The surface this binder covers is a mostly greasy patch with charges around its edge. Two helices supply leucine, tyrosine and lysine side chains, neighbouring strands add a tryptophan and a proline, and loops contribute valine, isoleucine and a prominent phenylalanine. The target is a pyridoxamine 5'-phosphate oxidase family protein from Actinomycetota, and the sequence shown may be only one domain of it. The binder is a minibinder of 63 residues built from three helices. Every structure and every change in binding described here is computed; none has been measured at the bench.

Target sequence: MSKDEREEFLADVHIGVLTVQRPEGPPLAAPVWYRYQPGGIVELTTEAASAKAQLLTAAGSASLCVQREETPYAYVTVEGPVTIGHATRETRIDIAVRYLGDAKGNAYVESTAFVDDTLVQLAPERWRTSDYAKLNLGSPPDQSG

Starting binder sequence: MNYAEAKELLSKAKTQKERNAVIRRYSIEQIEAVAADDDLTGWEKFLIIQGFLNILEVPERTN

In the starting model, the binder's third helix does most of the work. Its Leu47 and Ile48 reach the target's Leu100, with Trp33, Tyr99 and Tyr108 close by, while Glu44 pairs with the target's Lys104. Further along, Phe52, Ile55 and Val58 continue the contact towards Thr112, Val115 and the loop at Ala49 and Ser50. Helices 1 and 2 cover the other side, where Tyr3, Leu10, Ile23 and Tyr26 gather around the target's Phe114 and Ser111. Each variant below changes one residue of the best design so far, called the reference.

The first replacement is S27A, on the binder's helix 2. Were the binder to take on S27A, the predicted result would be a large loss of binding, so the reference stays as it is. Neither Ser27 nor Ala27 has a steady contact with the target. The differences lie elsewhere: the binder's Tyr3 no longer reaches the target's Glu110, and Val58 loses Ala49 and Ser50. How a small change on helix 2 leads to those losses isn't clear from the contacts, and they may not be the whole story.

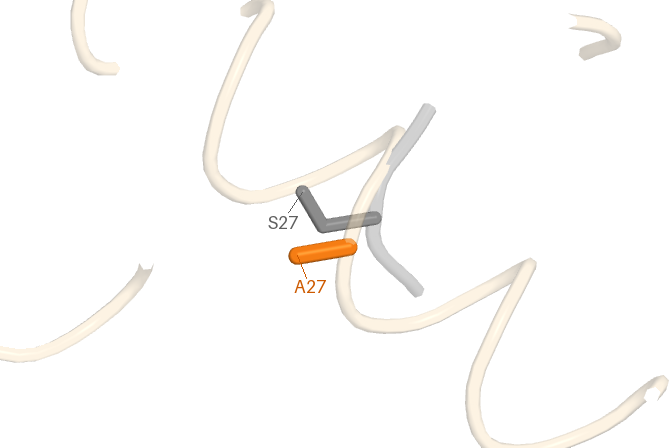
Close-up of S27A, with the old side chain in gray and the new one in orange; no target residue, which would be blue, is close enough to be drawn. In every panel, a dashed line is a polar contact in that particular model; the discussion ignores those that don't recur across predictions.

Next comes W43L, near the start of helix 3. Following W43L, binding to the target is predicted to be reduced, and the reference is kept. Trp43 lies against the target's Ile15, whereas Leu43 only grazes it. Leucine is greasy too, but much smaller than tryptophan, so lost contact area probably accounts for some of the drop. The binder's Ile55 gains a contact with Phe114, which evidently doesn't make up the difference in the prediction.

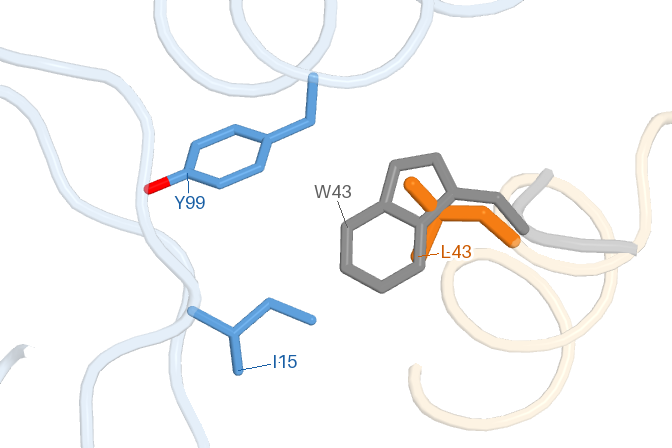
Close-up of W43L beside the target's Ile15 and Tyr99.

One residue along is E44N. The E44N variant is predicted to bind the target worse, and the reference does not change. Glu44 forms a salt bridge with the target's Lys104 and also touches Leu100. Asn44 has no charge to offer that lysine. It turns instead to Trp33, Tyr99 and Leu100, with hydrogen bonds to Trp33 and to the backbone of Tyr99. The whole binder shifts as well: Asp37 takes over the salt bridge with Lys104, while Leu10 lets go of Phe114 and Leu47 lets go of Tyr99. With so much moving at once, the lost charge at position 44 is a likely contributor rather than a full explanation.

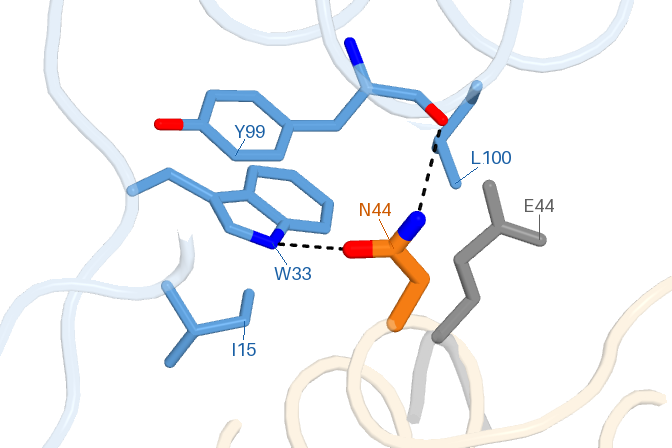
Close-up of E44N, with the old binder laid onto the new pose, near the target's Ile15, Trp33, Tyr99 and Leu100.

L47A trims a side chain in the middle of helix 3. Carrying L47A, the binder is expected to attach to the target less firmly, so the reference stands. Leu47 sits among the target's Trp33, Tyr99 and Leu100. Ala47 keeps only Trp33, which it touches and also meets through a hydrogen bond from its own backbone. Trp43 picks up contacts with Val13 and Tyr99, but the prediction still falls. The simplest reading is that alanine is too small to fill the space leucine occupied.

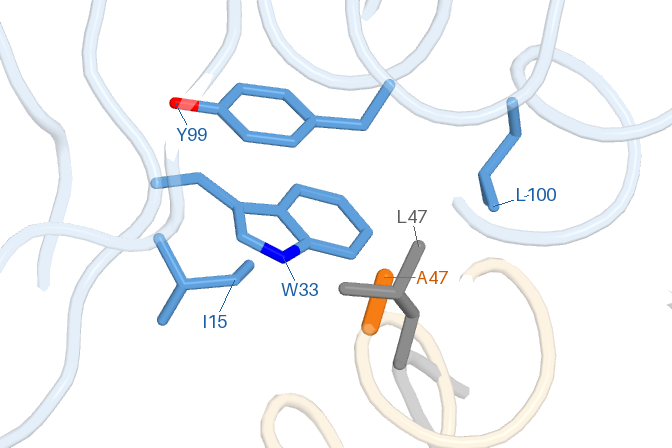
Close-up of L47A beside the target's Ile15, Trp33, Tyr99 and Leu100.

Further down the same helix is F52M. Were the binder to take on F52M, the model would expect a large loss of binding, and the reference is unchanged. Phe52 rests against the target's Tyr108 and Thr112. Met52 makes only slight contact with Tyr108 and Ser111, and loses Thr112. Methionine is greasy and fairly long, but it lacks the broad aromatic face of phenylalanine, which may be what this spot beside a tyrosine rewards.

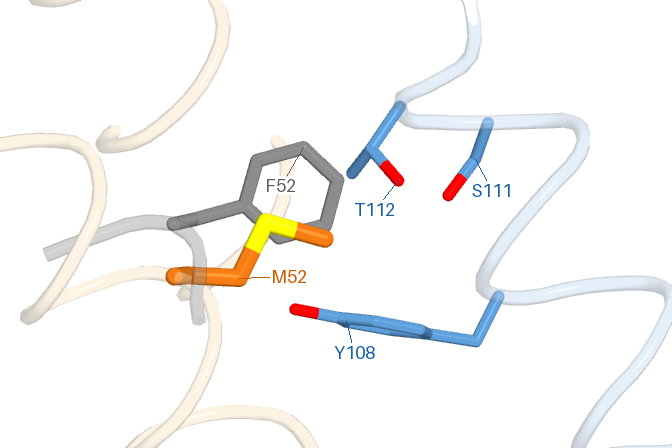
Close-up of F52M beside the target's Tyr108, Ser111 and Thr112.

L40W moves to the loop that leads into helix 3. Following L40W, binding to the target is predicted to be strongly reduced, and the reference is retained. Leu40 lies along the target's Lys104. With Trp40, the modelling can't settle on a reliable way for the two proteins to sit together, so there are no trustworthy contacts to compare. Tryptophan's extra bulk may be hard to fit here, though that remains a guess.

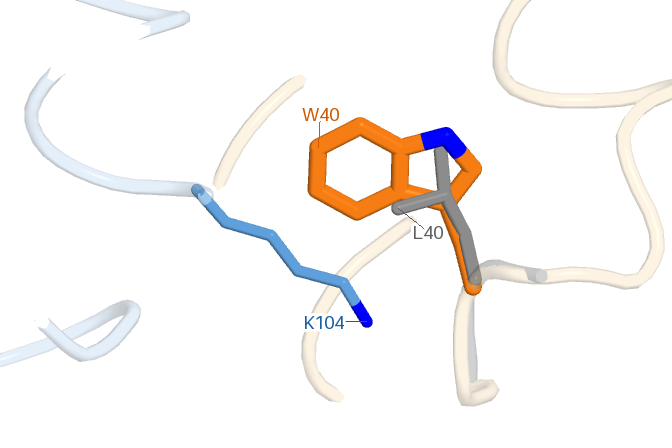
Close-up of L40W near the target's Lys104.

I48F also brings in a larger, aromatic side chain, this time in the centre of helix 3. The I48F variant is predicted to bind the target far worse, leaving the reference in place. Ile48 touches the target's Leu100 and Tyr108. Once Phe48 takes its place, the predicted complex is too uncertain for its contacts to be read. Size is again the plausible culprit, since phenylalanine is bulkier than isoleucine, but without a dependable model this can't be checked.

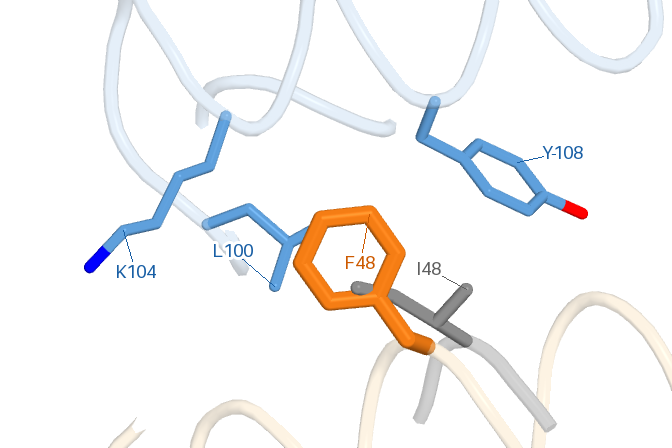
Close-up of I48F near the target's Leu100, Lys104 and Tyr108.

W43P returns to position 43, still on the original reference. Carrying W43P, the binder is expected to attach to the target much less firmly, and the design is not carried forward. Trp43's contact with the target's Ile15 disappears, and Pro43 puts nothing steady in its place. Tyr3, far away on helix 1, also loses Glu110. Proline is smaller than tryptophan and tends to disturb helices, so both the missing bulk and a strained helix could be involved.

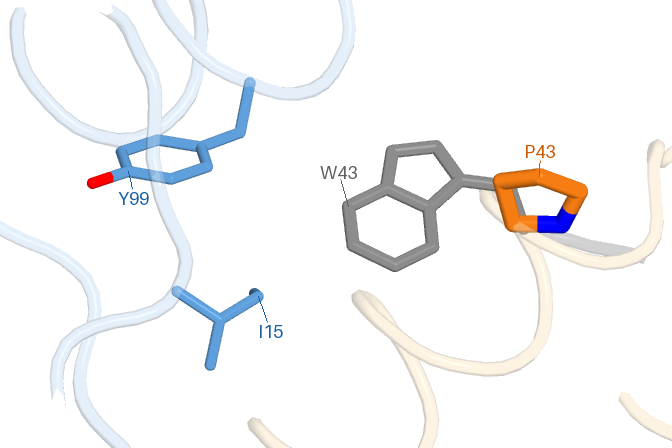
Close-up of W43P beside the target's Ile15 and Tyr99.

Q50Y puts a large aromatic ring where a polar side chain was, on the part of helix 3 that faces the target's Pro31. Were the binder to take on Q50Y, the predicted result would be a sharp loss of binding, so the reference remains. Gln50 rests against Pro31. Tyr50 is close to Ala30, Pro31 and Lys52, yet makes only marginal contact with each of them. A bigger side chain doesn't guarantee a bigger interface, and here the added bulk is probably poorly accommodated.

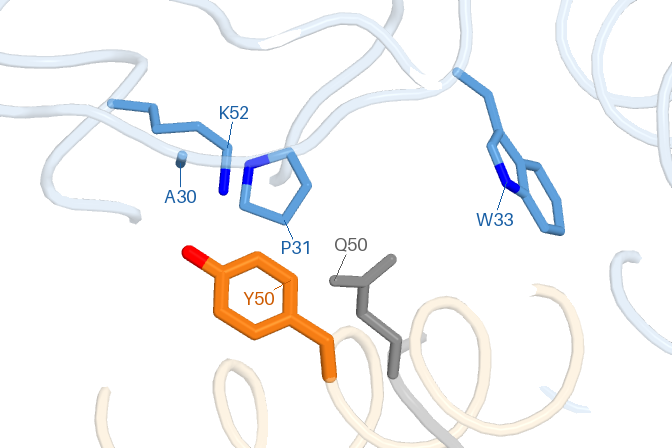
Close-up of Q50Y beside the target's Ala30, Pro31, Trp33 and Lys52.

R61I sits near the binder's far end, at the tail of helix 3. Following R61I, binding to the target is predicted to be reduced, and the reference keeps its arginine. Arg61 forms a salt bridge with the target's Glu47. Ile61 finds no steady partner. Isoleucine has no charge with which to answer a glutamate, and that lost attraction is a reasonable explanation for the drop.

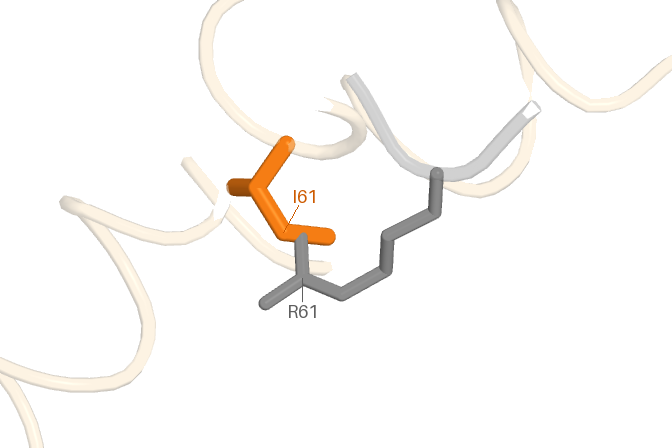
Close-up of R61I, with the old binder laid onto the new pose; no target residue is close enough to be drawn.

N54D changes a polar residue on helix 3 into a negatively charged one. The N54D variant is predicted to bind the target better, and it becomes the new reference. Asn54 has only a glancing contact with the target's Lys52, whereas Asp54 forms a salt bridge with it. Opposite charges attract, so this is the likeliest source of the gain. Ile55 also picks up Phe114. The same extra contact appeared in the first W43L variant, which was predicted to lose binding, so it is unlikely to be enough by itself.

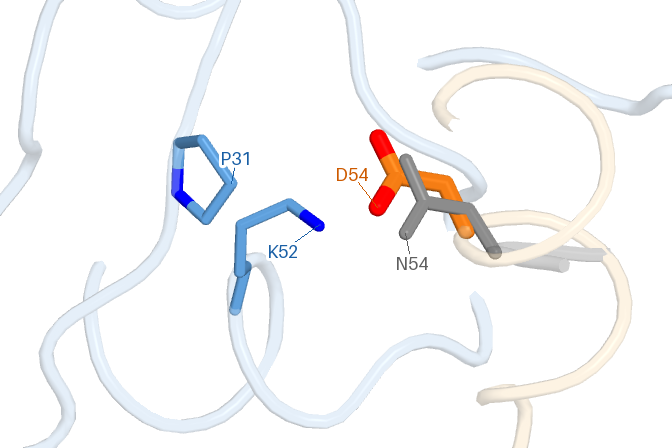
Close-up of N54D beside the target's Pro31 and Lys52.

W43L is now tried again, this time on the reference that carries Asp54. Carrying W43L, the binder is expected to attach to the target much less firmly, a larger drop than on the original background, and the reference holds. As before, Leu43 makes only slight contact with the target's Ile15. Phe46 gains Pro31, while Val58 loses Ser50. The smaller side chain at position 43 again looks like a poor trade, though the contacts don't show why the penalty is greater this time.

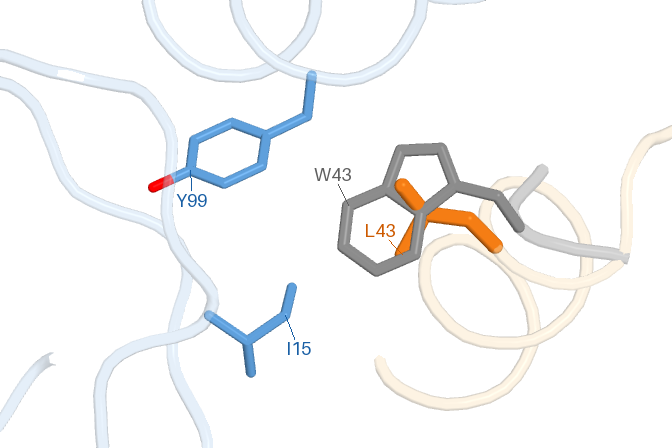
Close-up of W43L on the Asp54 background, beside the target's Ile15 and Tyr99.

P59A lies close to the end of helix 3. Were the binder to take on P59A, the model would expect an improvement in binding, and the design becomes the new reference, now carrying both N54D and P59A. Pro59 touches the target's Ser50, and Ala59 gives that contact up. Nearby, Arg61 drops its salt bridge with Glu47 but gains hydrogen bonds to Gln54 and to the backbone of Ala49, and lies against Ala51. These new polar contacts may more than repay what is lost.

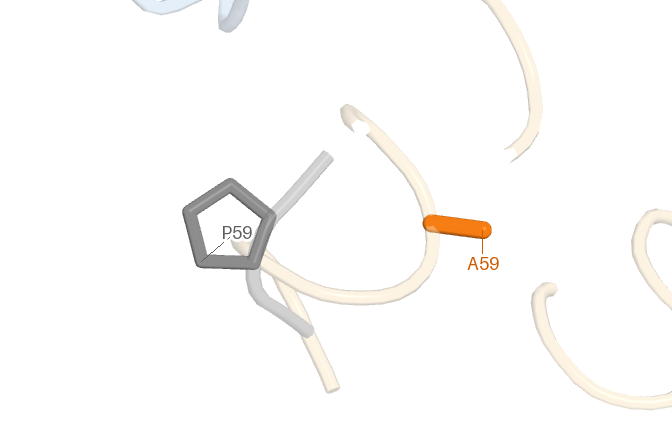
Close-up of P59A, with the old binder laid onto the new pose; no target residue is close enough to be drawn.

I48L swaps one greasy side chain for another of the same size. Following I48L, binding to the target is predicted to be essentially unaltered, and the reference keeps Ile48. Leu48 touches the same two target residues, Leu100 and Tyr108. Around it, Gln50 gains a hydrogen bond to Trp33, while Leu47 loses Ile15 and Arg61 loses its hydrogen bond to Gln54. Equal size and similar greasiness fit the even result.

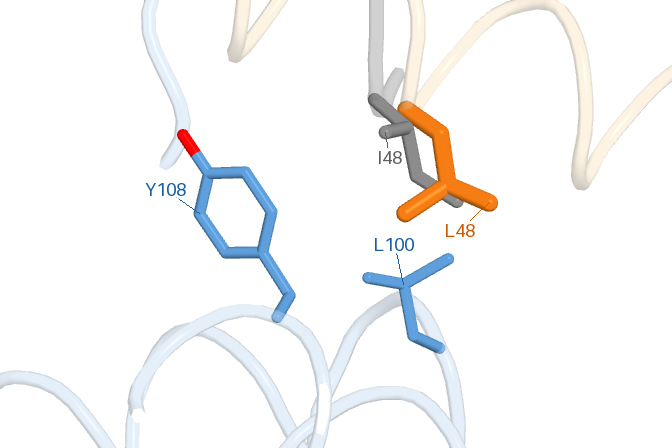
Close-up of I48L beside the target's Leu100 and Tyr108.

L47R places a long, positively charged side chain at a position that, in the current reference, meets the target's Ile15, Trp33, Tyr99 and Leu100. The L47R variant is predicted to bind the target worse, and the reference is kept. Arg47 still touches all four residues and even adds a hydrogen bond to the backbone of Tyr99. The contact list alone would therefore suggest no harm. A likely cost is that arginine's charge sits uneasily among mostly greasy neighbours.

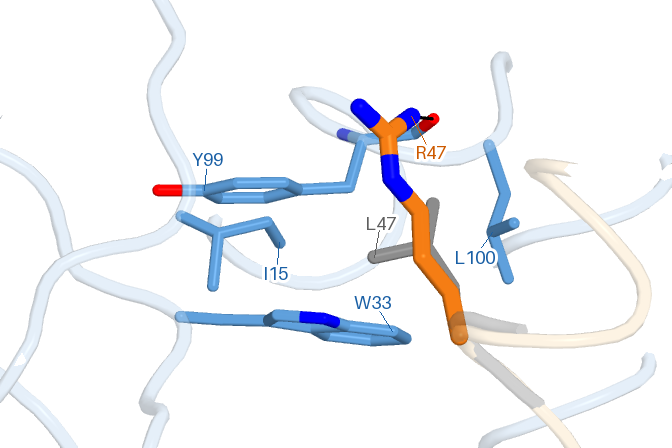
Close-up of L47R beside the target's Ile15, Trp33, Tyr99 and Leu100.

E44A revisits the glutamate that faces the target's Lys104. Carrying E44A, the binder is expected to attach to the target much less firmly, so the reference is unchanged. Glu44 holds Lys104 in a salt bridge and touches Leu100. Ala44 loses the lysine altogether and keeps only a faint contact with Leu100. Alanine is both uncharged and small, and the loss of the charge pair probably matters most.

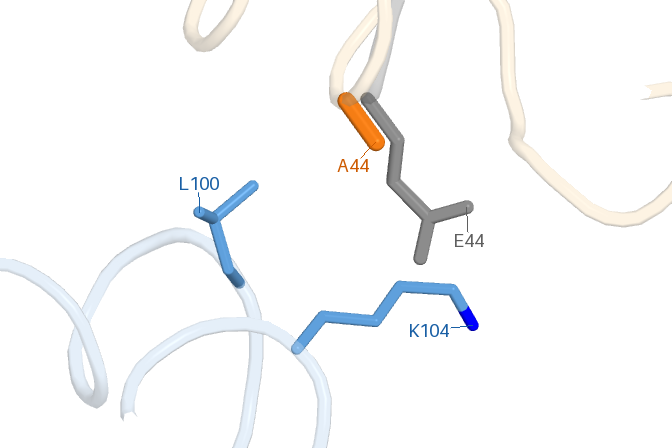
Close-up of E44A beside the target's Leu100 and Lys104.

V58A shortens a side chain near the end of helix 3. Were the binder to take on V58A, the predicted result would be a loss of binding, and valine stays in the reference. Val58 touches the target's Glu47, Ala49 and Ser50. Ala58 keeps the first two but loses Ser50. Two hydrogen bonds appear elsewhere, from Trp43 to the backbone of Tyr99 and from Glu57 to the backbone of Ala51, without rescuing the prediction. Alanine's smaller size is the likely weakness.

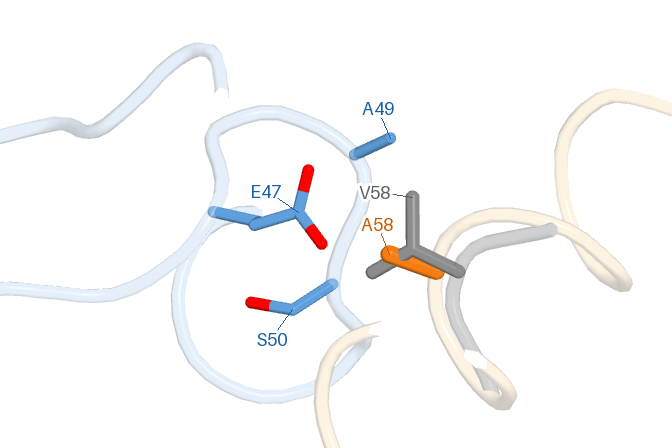
Close-up of V58A beside the target's Glu47, Ala49 and Ser50.

Y3N turns to helix 1. Following Y3N, binding to the target is predicted to stay about the same, and the reference retains its tyrosine. Tyr3 rests against the target's Ser111. Asn3 gives that up for a hydrogen bond to Glu110, and the binder's Lys7 forms a salt bridge with the same glutamate. The new polar contacts may roughly offset the loss of the aromatic ring.

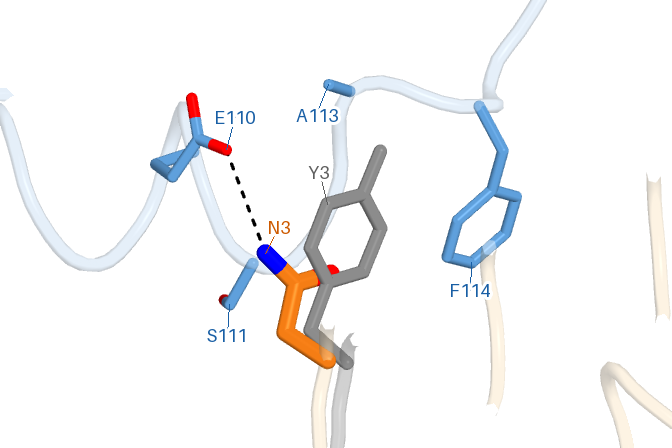
Close-up of Y3N beside the target's Glu110, Ser111, Ala113 and Phe114.

Y3F keeps the ring at that position and removes only its hydroxyl group. The Y3F variant is predicted to bind the target about as well as the reference, which again stays as it is. Phe3 touches Ser111 just as Tyr3 does. The hydroxyl makes no recorded hydrogen bond to the target in the reference, which fits the absence of any clear change.

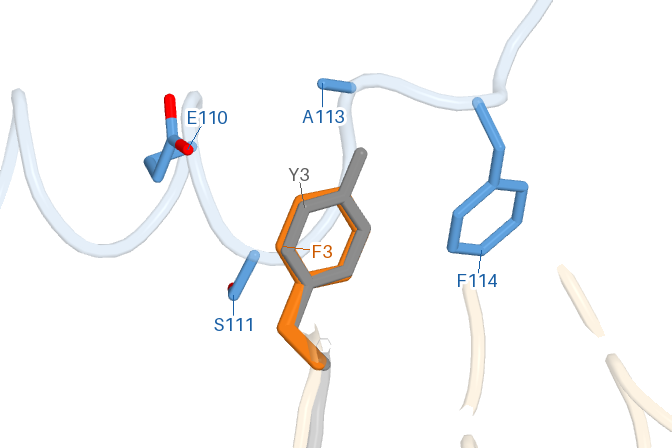
Close-up of Y3F beside the target's Glu110, Ser111, Ala113 and Phe114.

The best design overall is therefore the starting binder with N54D and P59A, and it is predicted to bind far better than the start.

Final binder sequence: MNYAEAKELLSKAKTQKERNAVIRRYSIEQIEAVAADDDLTGWEKFLIIQGFLDILEVAERTN

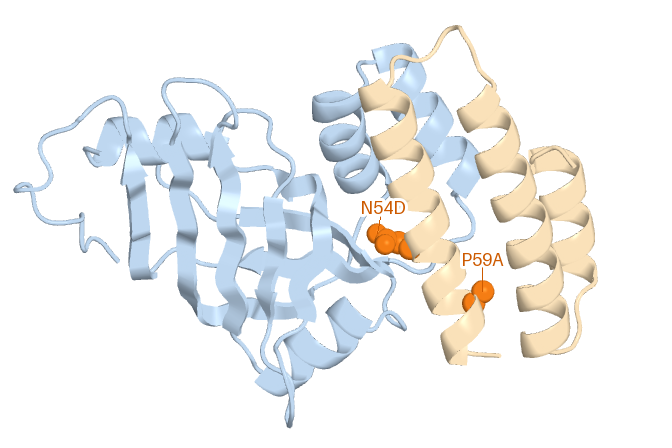
The whole final complex, with the target in pale blue, the binder in pale orange, and the side chains that differ from the start, at positions 54 and 59, as orange spheres.

Taken together, the predictions favor a binder whose third helix presents a greasy face with well-placed charges. At position 47, a medium-sized greasy side chain suits the pocket formed by Ile15, Trp33, Tyr99 and Leu100; alanine and arginine both fare worse. Position 48, against Leu100 and Tyr108, accepts isoleucine or leucine but not phenylalanine. Position 52 favors phenylalanine over methionine beside Tyr108 and Thr112, and position 58 favors valine over alanine near Ser50. Tryptophan is preferred at position 43, where leucine and proline are both predicted to weaken binding, although its contacts explain only part of that preference.

Charge matters most where the target offers a lysine. A negative side chain at position 44 answers Lys104, and another at position 54 answers Lys52. Arginine at position 61 also appears useful, first through Glu47 and later through Ala49, Ala51 and Gln54, though its replacement was tested only in the original design. Alanine is favored over proline at position 59, perhaps because of the new contacts Arg61 makes.

What to avoid is extra aromatic bulk at positions 40, 48 and 50, and small side chains where helix 3 needs to fill space. Position 3 is more forgiving, since tyrosine, phenylalanine and asparagine are all predicted to do about equally well. Position 27 is a reminder that a residue without a target contact can still matter, for reasons the contacts don't reveal. Leu10, Ile23, Tyr26 and Ile55 also line the modelled interface, mostly around Phe114, but none of them was varied, so their importance remains an expectation.